Substitutions in a nanobody directed at a DsrE family protein

A protein surface rich in glycine and alanine poses an awkward chemical problem, since it offers a partner few side chains to grip. The site considered here, on a bacterial DsrE family protein (tRNA 2-thiouridine synthesizing protein D), is largely helical and combines these small residues with an isoleucine, a leucine and charged groups of both signs. A binder must cover the nonpolar surface while leaving the nearby charges either paired or open to water.

The target sequence is: MERAVVIINEAPSSMRAWNGFRLSGALIGADTKAEVFLLNDGAFCALKGQTTPDEISGQNTGAKIKELLGLGARIRLCTQCAQTRGITEGMVVEGVEWVSMVDLAKSIRESNKVVSF

The starting binder, a nanobody of 126 residues, is: QVQLVESGGGLVQAGGSLRLSCAASGNLGRVRKVGWYRQTPGSQRELVATILLTSLSSAGNTNYVDSVKGRFTISGDNAKNTVYLQMSSLKPEDTAVYYCNLKDYSLRIERLYDYWGQGTQVTVSS

Predicted complex (target, then binder):
């Protein structure tokens, strides 16, 4: 089975972050195992309790993360990036894994494709 | 709008076999994750097995809890929109209500819909 690493650097306010999650769902539909790494401001995408106006419903990164986890994607949050932003474990969507740069390097080495947003 | 119908439960002696079916009706998305869960009185539902089905591959990605590996097999039949759990070498501790869960993801709408069946009783006697 093909494996892809999707790196998301941008905050929930960015359409680039949103498209990274959208691509991850489409990758699953293409029989590709998706591993999503949240780096830098991408760490904020994992926060629970996000609300979005009705006019832009569906751009809730926390909700999308829950959906992707439900489909079997791995959502992996850089621990240093989260800690430097004051993000604690209780603030993050359940099922998100807390990982390091070593884990990203291993995933990159073992994957077929890497894309970054 | 999707309905799930489970069948195949019943009473069986230890060492026996049963095949559970989960038939889905309605408009299904192209990405479907189907899981069998089981529950005994006083406990939370626990995962037994899952299969991920896409329109590009019928092989599916399967996962099992350790206690059923080698004894249970999950499989799909896309033509019938049905997922099966073949249970072999059954033990009294497999006694539970078994529930089918469907996570139906539309690639067009980009939304996940979650459905549960009503449950079917499996009882394994010694």
């Amino acid at each position: 089975m093909e494996r892809a690493v999707v790196i998301i650097n941008e905050a929930p306010s960015s359409m680039r972050a949103w498209n990274g999650f959208r691509l991850s769902g489409a990758l699953i539909g293409a029989d590709t195992k998706a591993e999503v790494f949240l780096l830098n401001d991408g760490a904020f995408c994992a926060l629970k309790g996000q609300t979005t106006p009705d006019e832009i419903s569906g751009q809730n990164t926390g909700a999308k993360i829950k959906e992707l986890l439900g489909l079997g994607a791995r959502i992996r949050l850089c621990t240093q990036c989260a800690q430097t932003r004051g993000i604690t474990e209780g603030m993050v969507v359940e099922g998100v894994e807390w990982v390091s740069m070593v884990d990203l390097a291993k995933s990159i080495r073992e994957s077929n494709k890497v894309v970054s947003f | 709008q999707v309905q799930l119908v489970e069948s195949g439960g019943g009473l069986v002696q230890a060492g026996g076999s049963l095949r559970l079916s989960c038939a889905a009706s309605g408009n299904l998305g192209r990405v479907r994750k189907v899981g069998w869960y089981r529950q005994t009185p006083g406990s939370q539902r626990e995962l037994v097995a899952t299969i991920l089905l896409t329109s590009l591959s019928s092989a599916g990605n399967t996962n099992y809890v350790d206690s059923v590996k080698g004894r249970f097999t999950i499989s799909g039949d896309n033509a019938k929109n049905t997922v099966y759990l073949q249970m072999s070498s059954l033990k009294p501790e497999d006694t539970a209500v078994y529930y089918c869960n469907l996570k139906d993801y539309s690639l067009r709408i980009e939304r996940l819909y979650d459905y549960w069946g009503q449950g079917t009783q499996v009882t394994v006697s010694s």

Residues are numbered sequentially along each chain, without an antibody numbering scheme. All structures are computed, and every change in binding reflects a model's assessment of the predicted interface rather than a measurement. Each mutant is made from, and compared with, the best design up to that point, called the reference. Substitutions always refer to the binder.

In the starting model, the binder's K33, in CDR1, donates a hydrogen bond to the backbone of target G70 and lies against target L71. In CDR2, L52, T54 and L56 meet target I28, D31 and A30, respectively. CDR3 contributes K103, Y105, E110 and L112, which between them reach target R22, G25, K64, E67, G70 and L71.

The first mutant combines L52R in CDR2 with L112T in CDR3 and, benchmarked against the reference, ranks far lower for predicted binding. In the reference, L52 rests on target I28, while L112 lies against target E67 and L71 and forms a backbone hydrogen bond to E67. The mutant cannot be placed reliably on the target. Arginine brings charge to a hydrophobic contact and threonine shortens another, so either could be responsible.

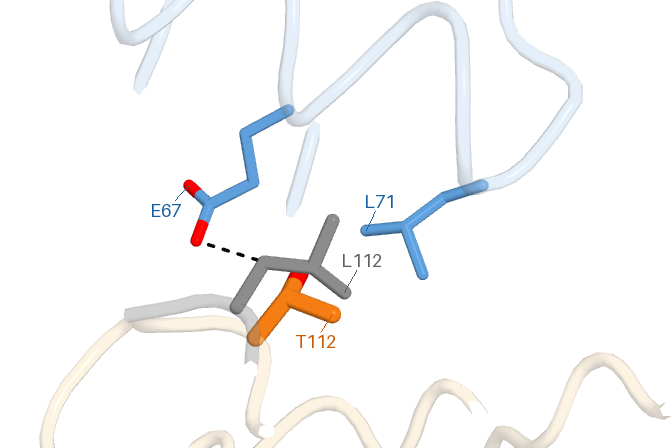
The L112T substitution beside target E67 and L71, with the old side chain in gray, the new one in orange and target residues in blue. Dashes in these pictures mark polar contacts in a single prediction; some don't hold up in repeat predictions, and the text doesn't count them.

Were the binder to take on L112F alone, the predicted result would be a large loss of binding. Phenylalanine preserves the hydrophobic character of this CDR3 position, yet no dependable binding mode emerges. The leucine's place against target E67 and L71 therefore seems to depend on shape, with a rigid, flat ring a poor stand-in for a branched aliphatic chain.

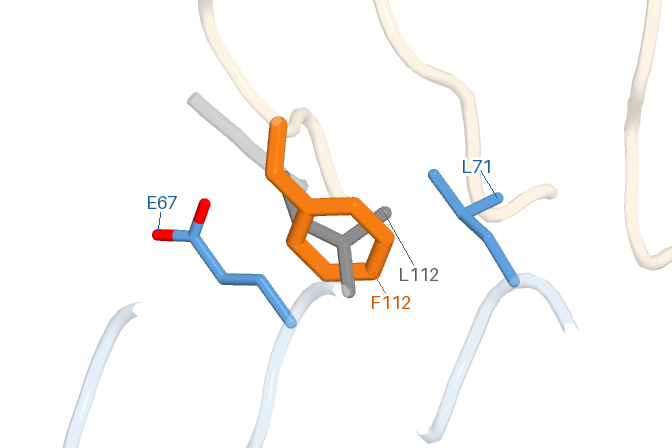
The L112F substitution with target E67 and L71.

If V31N is made in CDR1, binding is expected to be much poorer. The binder's V31 only grazes target I28, G29 and L71, but with asparagine in its place the position of the binder becomes uncertain. An amide in these nonpolar surroundings would plausibly give up water without finding hydrogen-bond partners. Even a residue in marginal contact can thus be chemically constrained.

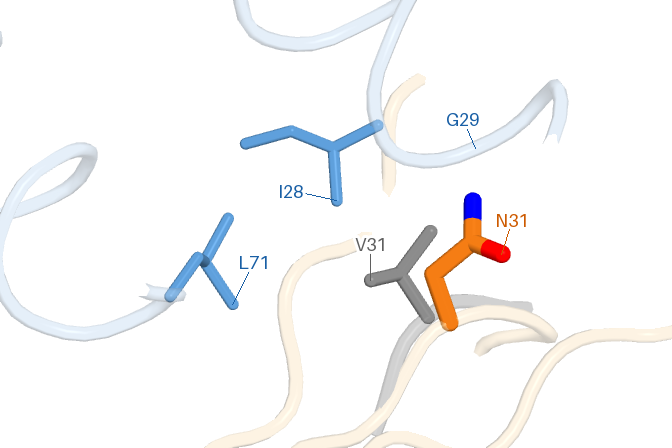
The V31N mutant laid onto the reference pose, with target I28, G29 and L71.

With T54S in CDR2 and R111N in CDR3, modelled engagement of the target wanes sharply. The reference T54 touches target D31 and hydrogen-bonds to it, whereas R111 merely brushes target E67. Serine keeps the hydroxyl but lacks threonine's methyl group, and asparagine removes a positive charge near an acidic residue. The mutant has no convincing docked arrangement, and the two effects cannot be separated.

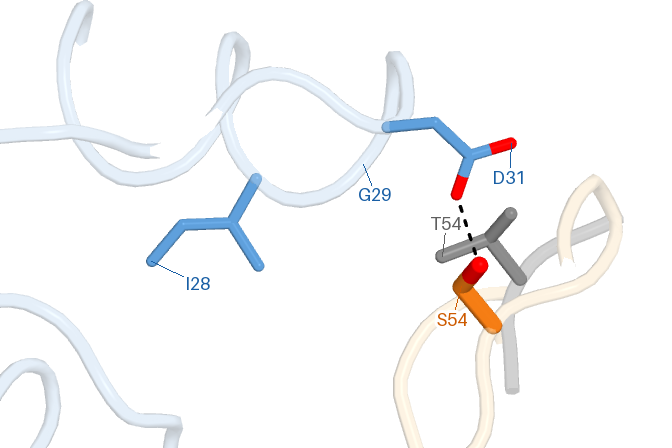
The T54S substitution with target I28, G29 and D31.

Set against the reference, the single mutant R111L ranks far lower for predicted binding. It too lacks a reliable placement, a result that the arginine's faint contact with target E67 hardly explains. Arginine may provide longer-range attraction or support the conformation of CDR3. Either role would also be open to disruption by the earlier asparagine.

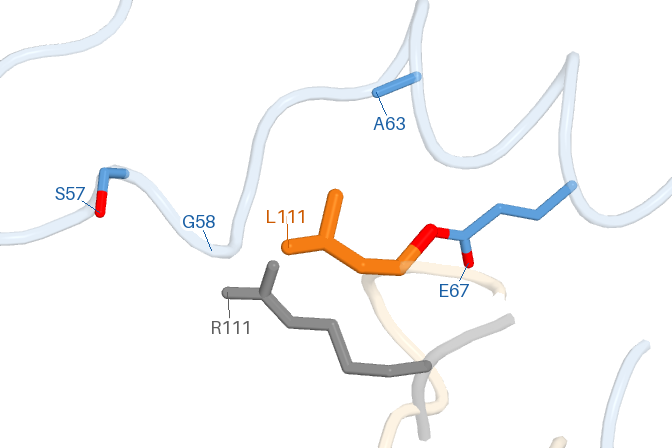
The R111L substitution with target S57, G58, A63 and E67.

Introducing S55P into CDR2 would give an improvement in predicted binding. The serine has no consistent contact with the target, whereas the proline settles against target G29. Glycine leaves the helix surface exposed, which suits a compact nonpolar ring, and proline may also restrict the loop to a useful conformation. S55P is carried forward into the new reference.

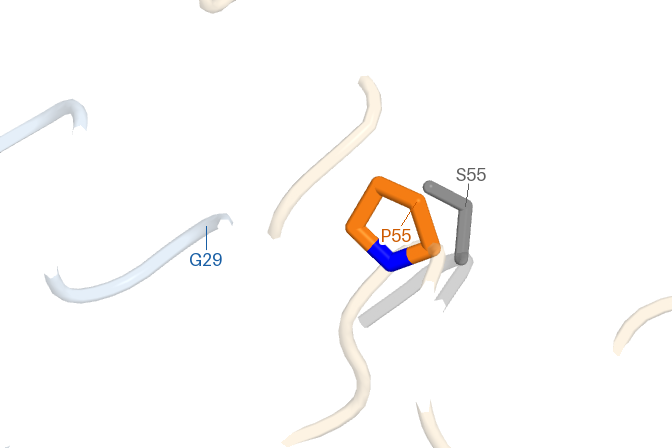
The S55P substitution with target G29.

If L56I in CDR2 and Y105V in CDR3 are made together, binding is likely to be far poorer in the model. In the reference, L56 lies against target A30 and D31, and Y105 covers target G25 and L71. The mutant cannot be docked with confidence. Valine probably cannot span the surface covered by the aromatic ring, but isoleucine also moves a branch closer to the CDR2 backbone, and neither change is tested alone.

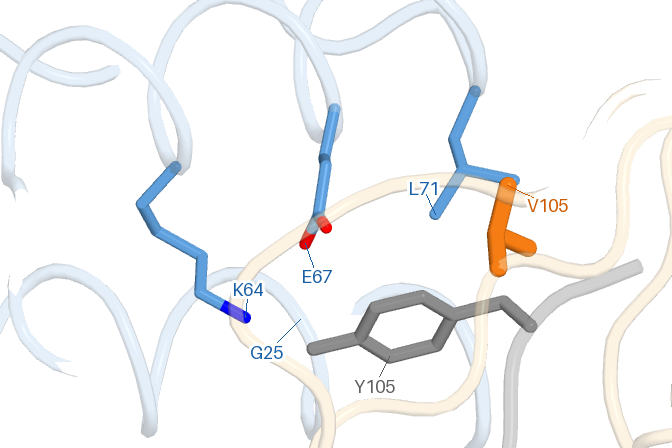
Y105V in the mutant laid onto the reference pose, with target G25, K64, E67 and L71.

Modelled engagement of the target intensifies with S57N, in CDR2. The binder's serine scarcely reaches target D31, while the longer asparagine rests against it. The neighbourhood also rearranges: framework residue N61 gains a hydrogen bond to D31, while T54 loses its own and P55 loses contact with target G29. Neutral amides are reasonable neighbours for a carboxylate, and the benefit appears to come from this reorganization as a whole. S57N joins S55P in the reference.

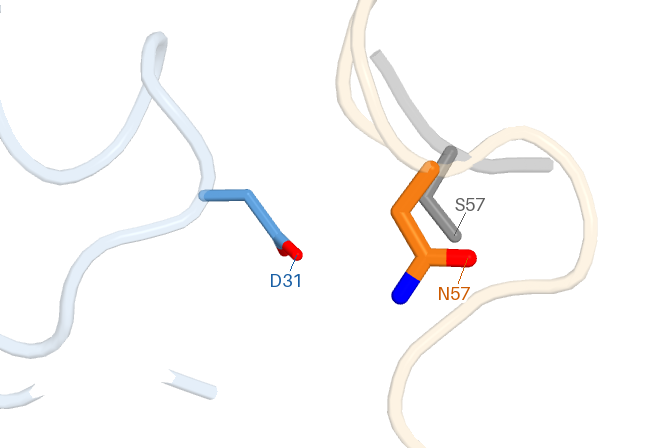
The S57N substitution with target D31.

Compared with this reference, K103G in CDR3 ranks far lower for predicted binding. The lysine lies against target G70, and the glycine mutant finds no well-defined position on the target. Since G70 has no side chain, the binder presumably has to supply the reach for this contact. Glycine removes that reach and may also loosen the loop.

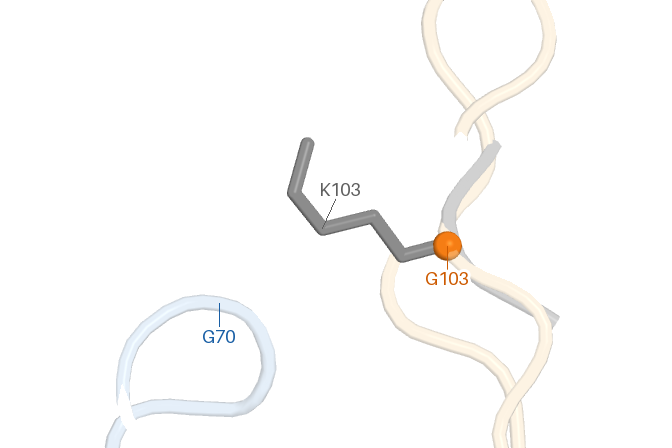
The K103G mutant laid onto the reference pose, with target G70.

Were the binder to adopt L112E, a large loss of binding would be predicted. The substitution puts a carboxylate where leucine meets target E67 and L71, and no trustworthy complex results. Repulsion from E67 and the cost of placing a charge against L71 are both plausible causes. Together with the phenylalanine mutant, this suggests that the position is selective for both shape and polarity.

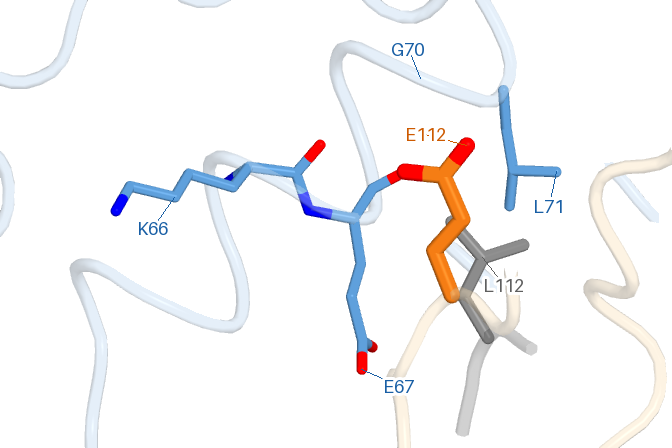
The L112E mutant laid onto the reference pose, with target K66, E67, G70 and L71.

If L52M is made in CDR2, binding is expected to be poorer. The complex remains defined, but the methionine contacts target L71 in place of the leucine's partner, target I28. Although both side chains are hydrophobic, the longer and more flexible one apparently fits less well, and its new contact does not make up for the old.

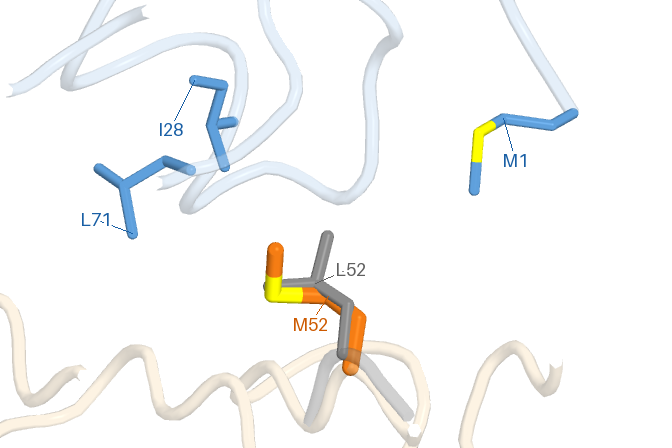
The L52M substitution with target M1, I28 and L71.

With L53I in CDR2 and D104S in CDR3, computed engagement of the target strengthens. Neither position makes a persistent target contact before or after the change, but the binder's T54 regains its hydrogen bond to target D31. The effect is probably indirect. Isoleucine may adjust the backbone next to T54, or removing the aspartate may alter the charge and conformation of CDR3 between K103 and Y105. Neither can be credited alone, and both enter the reference.

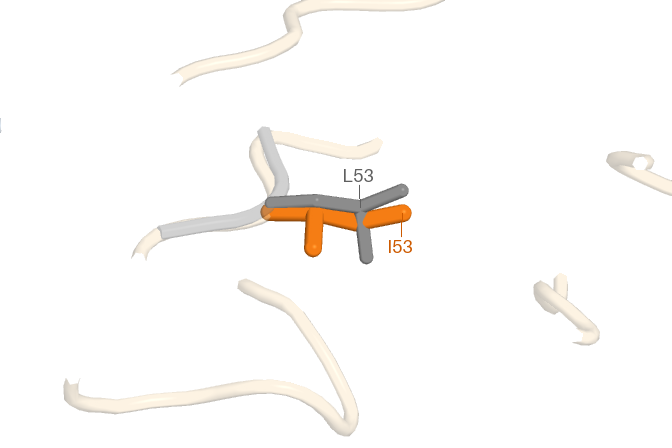
The L53I substitution, with no target residue close enough to be drawn.

Benchmarked against the updated reference, a mutant carrying K103T and L112Y, both in CDR3, ranks far lower for predicted binding. T103 touches target L71, whereas the lysine lay on target G70. Y112 still meets target E67 and L71, but the backbone hydrogen bond to E67 disappears, as does that from the binder's E110 backbone to target K64. The loop seems to be displaced even while its side chains stay in contact. This agrees with earlier results at both positions, without showing which substitution matters more.

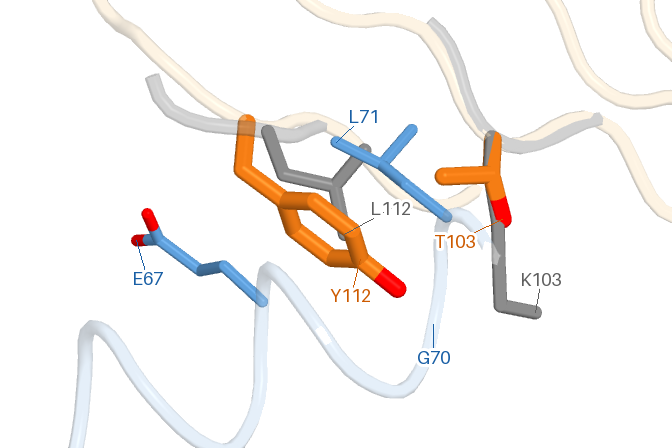
The L112Y and K103T substitutions with target E67, G70 and L71.

Taking on T54L in CDR2 would bring a large loss of predicted binding. Leucine touches target D31 but cannot form the threonine's hydrogen bond. The binder's N57 also loses contact with D31, and N61 loses both its hydrogen bond to D31 and its contact with target M1. A new contact from L56 to D31 and a hydrogen bond from Y105 to target K64 do not compensate. Because the S57N mutant improved without the T54 hydrogen bond, the wider disturbance is the likelier explanation.

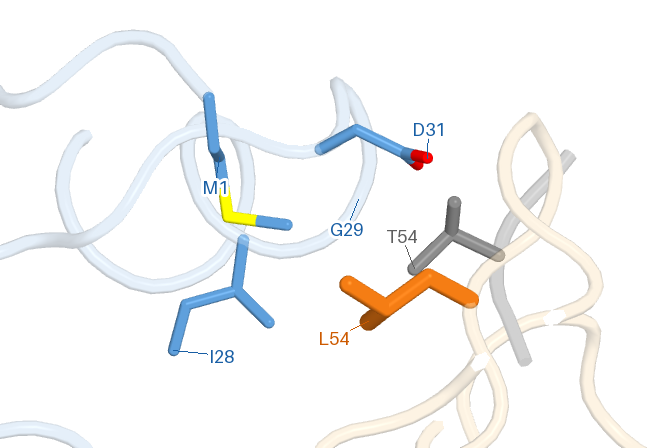
The T54L substitution with target M1, I28, G29 and D31.

If V31L is made in CDR1, predicted binding is comparable to that of the reference. Leucine makes fuller contact with target I28 and G29 than valine does, and the binder's T54 now also leans on target D31. Alongside the asparagine result, this suggests that the position needs nonpolar character but gains little from extra size. The reference keeps valine.

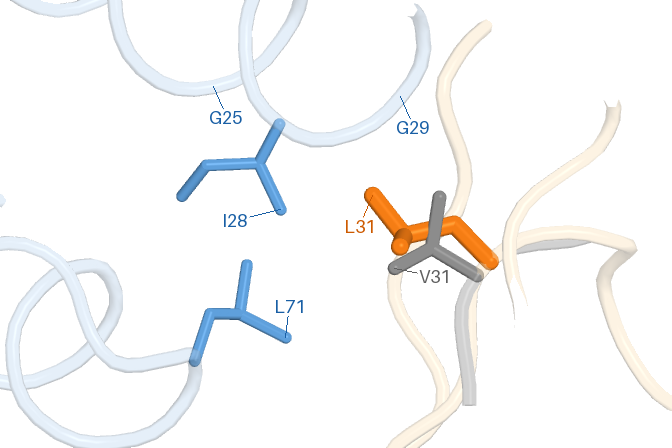
The V31L substitution with target G25, I28, G29 and L71.

Modelled engagement of the target falls steeply with T54K. The lysine touches target D31 and forms a salt bridge with it, replacing the threonine's hydrogen bond. As with leucine, however, N57 and N61 of the binder lose their hold on D31, and N61 also leaves target M1. A longer side chain at position 54 appears to crowd out its neighbours, even when its charge complements the target.

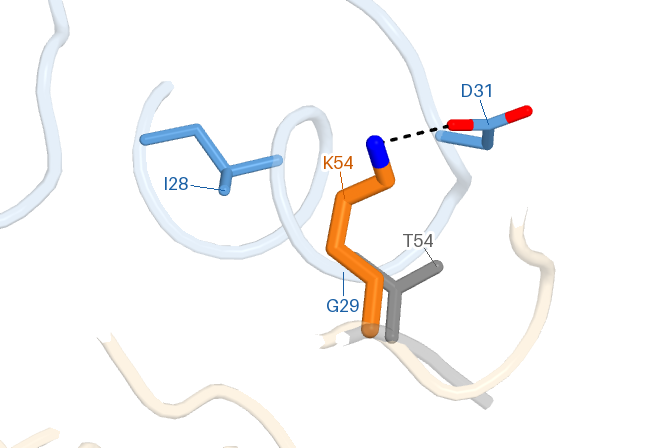
The T54K substitution with target I28, G29 and D31.

Relative to the reference, E110S in CDR3 ranks lower for predicted binding. The glutamate lies along target R22 and forms a salt bridge with it. Serine, short and uncharged, loses both interactions while retaining the backbone hydrogen bond to target K64. In CDR2, T54 also exchanges its hydrogen bond to target D31 for contact with target G29. Loss of the ion pair probably contributes, though the change is not confined to it.

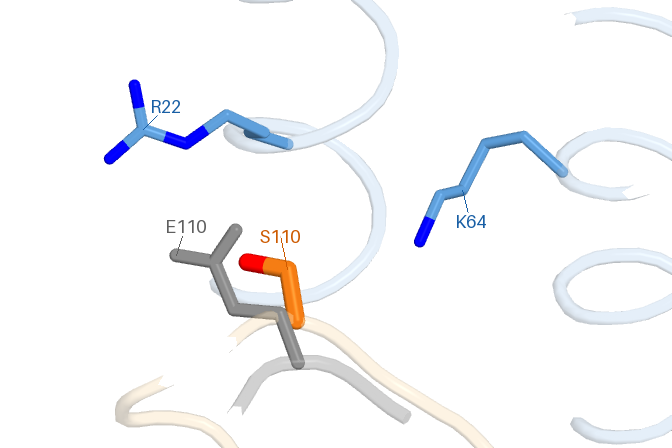
The E110S substitution with target R22 and K64.

Were the binder to carry E110D, the result would be a loss of predicted binding. Aspartate preserves the contact and salt bridge with target R22 and the backbone hydrogen bond to target K64, so the local contacts do not explain the outcome. T54 again moves from its bond with target D31 to contact with G29. Glutamate's extra methylene may allow it to reach R22 while the rest of the binder stays well seated.

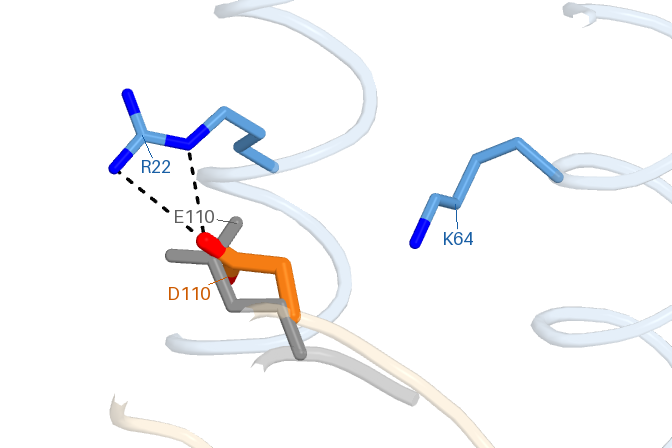
The E110D substitution with target R22 and K64.

The best design overall carries L53I, S55P, S57N and D104S. It is predicted to bind far better than the starting nanobody, and its interface is modelled with confidence. In this model P55 again rests on target G29, as does the binder's L107.

Its sequence is: QVQLVESGGGLVQAGGSLRLSCAASGNLGRVRKVGWYRQTPGSQRELVATILITPLNSAGNTNYVDSVKGRFTISGDNAKNTVYLQMSSLKPEDTAVYYCNLKSYSLRIERLYDYWGQGTQVTVSS

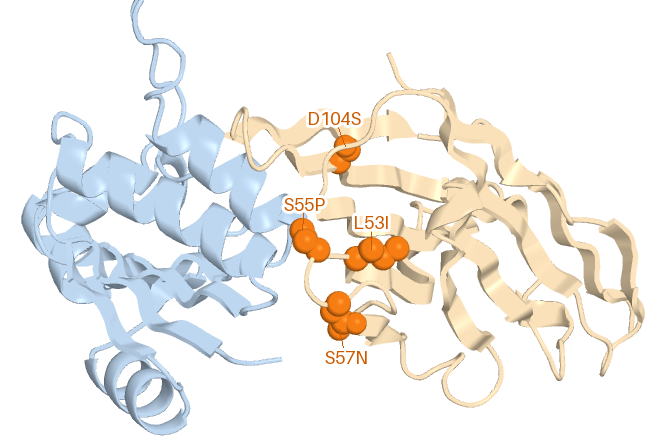
The whole final complex, with the target in pale blue, the binder in pale orange and side chains that differ from the start as orange spheres.

The predictions favor a binder that covers the target's small helical residues and nonpolar patches with closely fitting side chains. In CDR3, this means leucine at 112 against target E67 and L71, lysine at 103 over target G70, and glutamate at 110 paired with target R22, with the loop's backbone bonded to target K64 and E67. Arginine is preferred at 111 despite its slight contact. Y105, L56 and K33 also belong to the interface, although none is varied alone. In CDR1 and CDR2, the predictions favor an aliphatic residue at 31, leucine at 52 and proline at 55, while target D31 is best served by a compact, neutral, polar group comprising T54, N57 and framework N61. Isoleucine at 53 and serine at 104 are favored as a pair. They argue against aromatic or acidic residues at 112, a polar amide at 31, long side chains at 54, and shortening at 103 or 110, and against any new contact, even a salt bridge, that displaces those around it.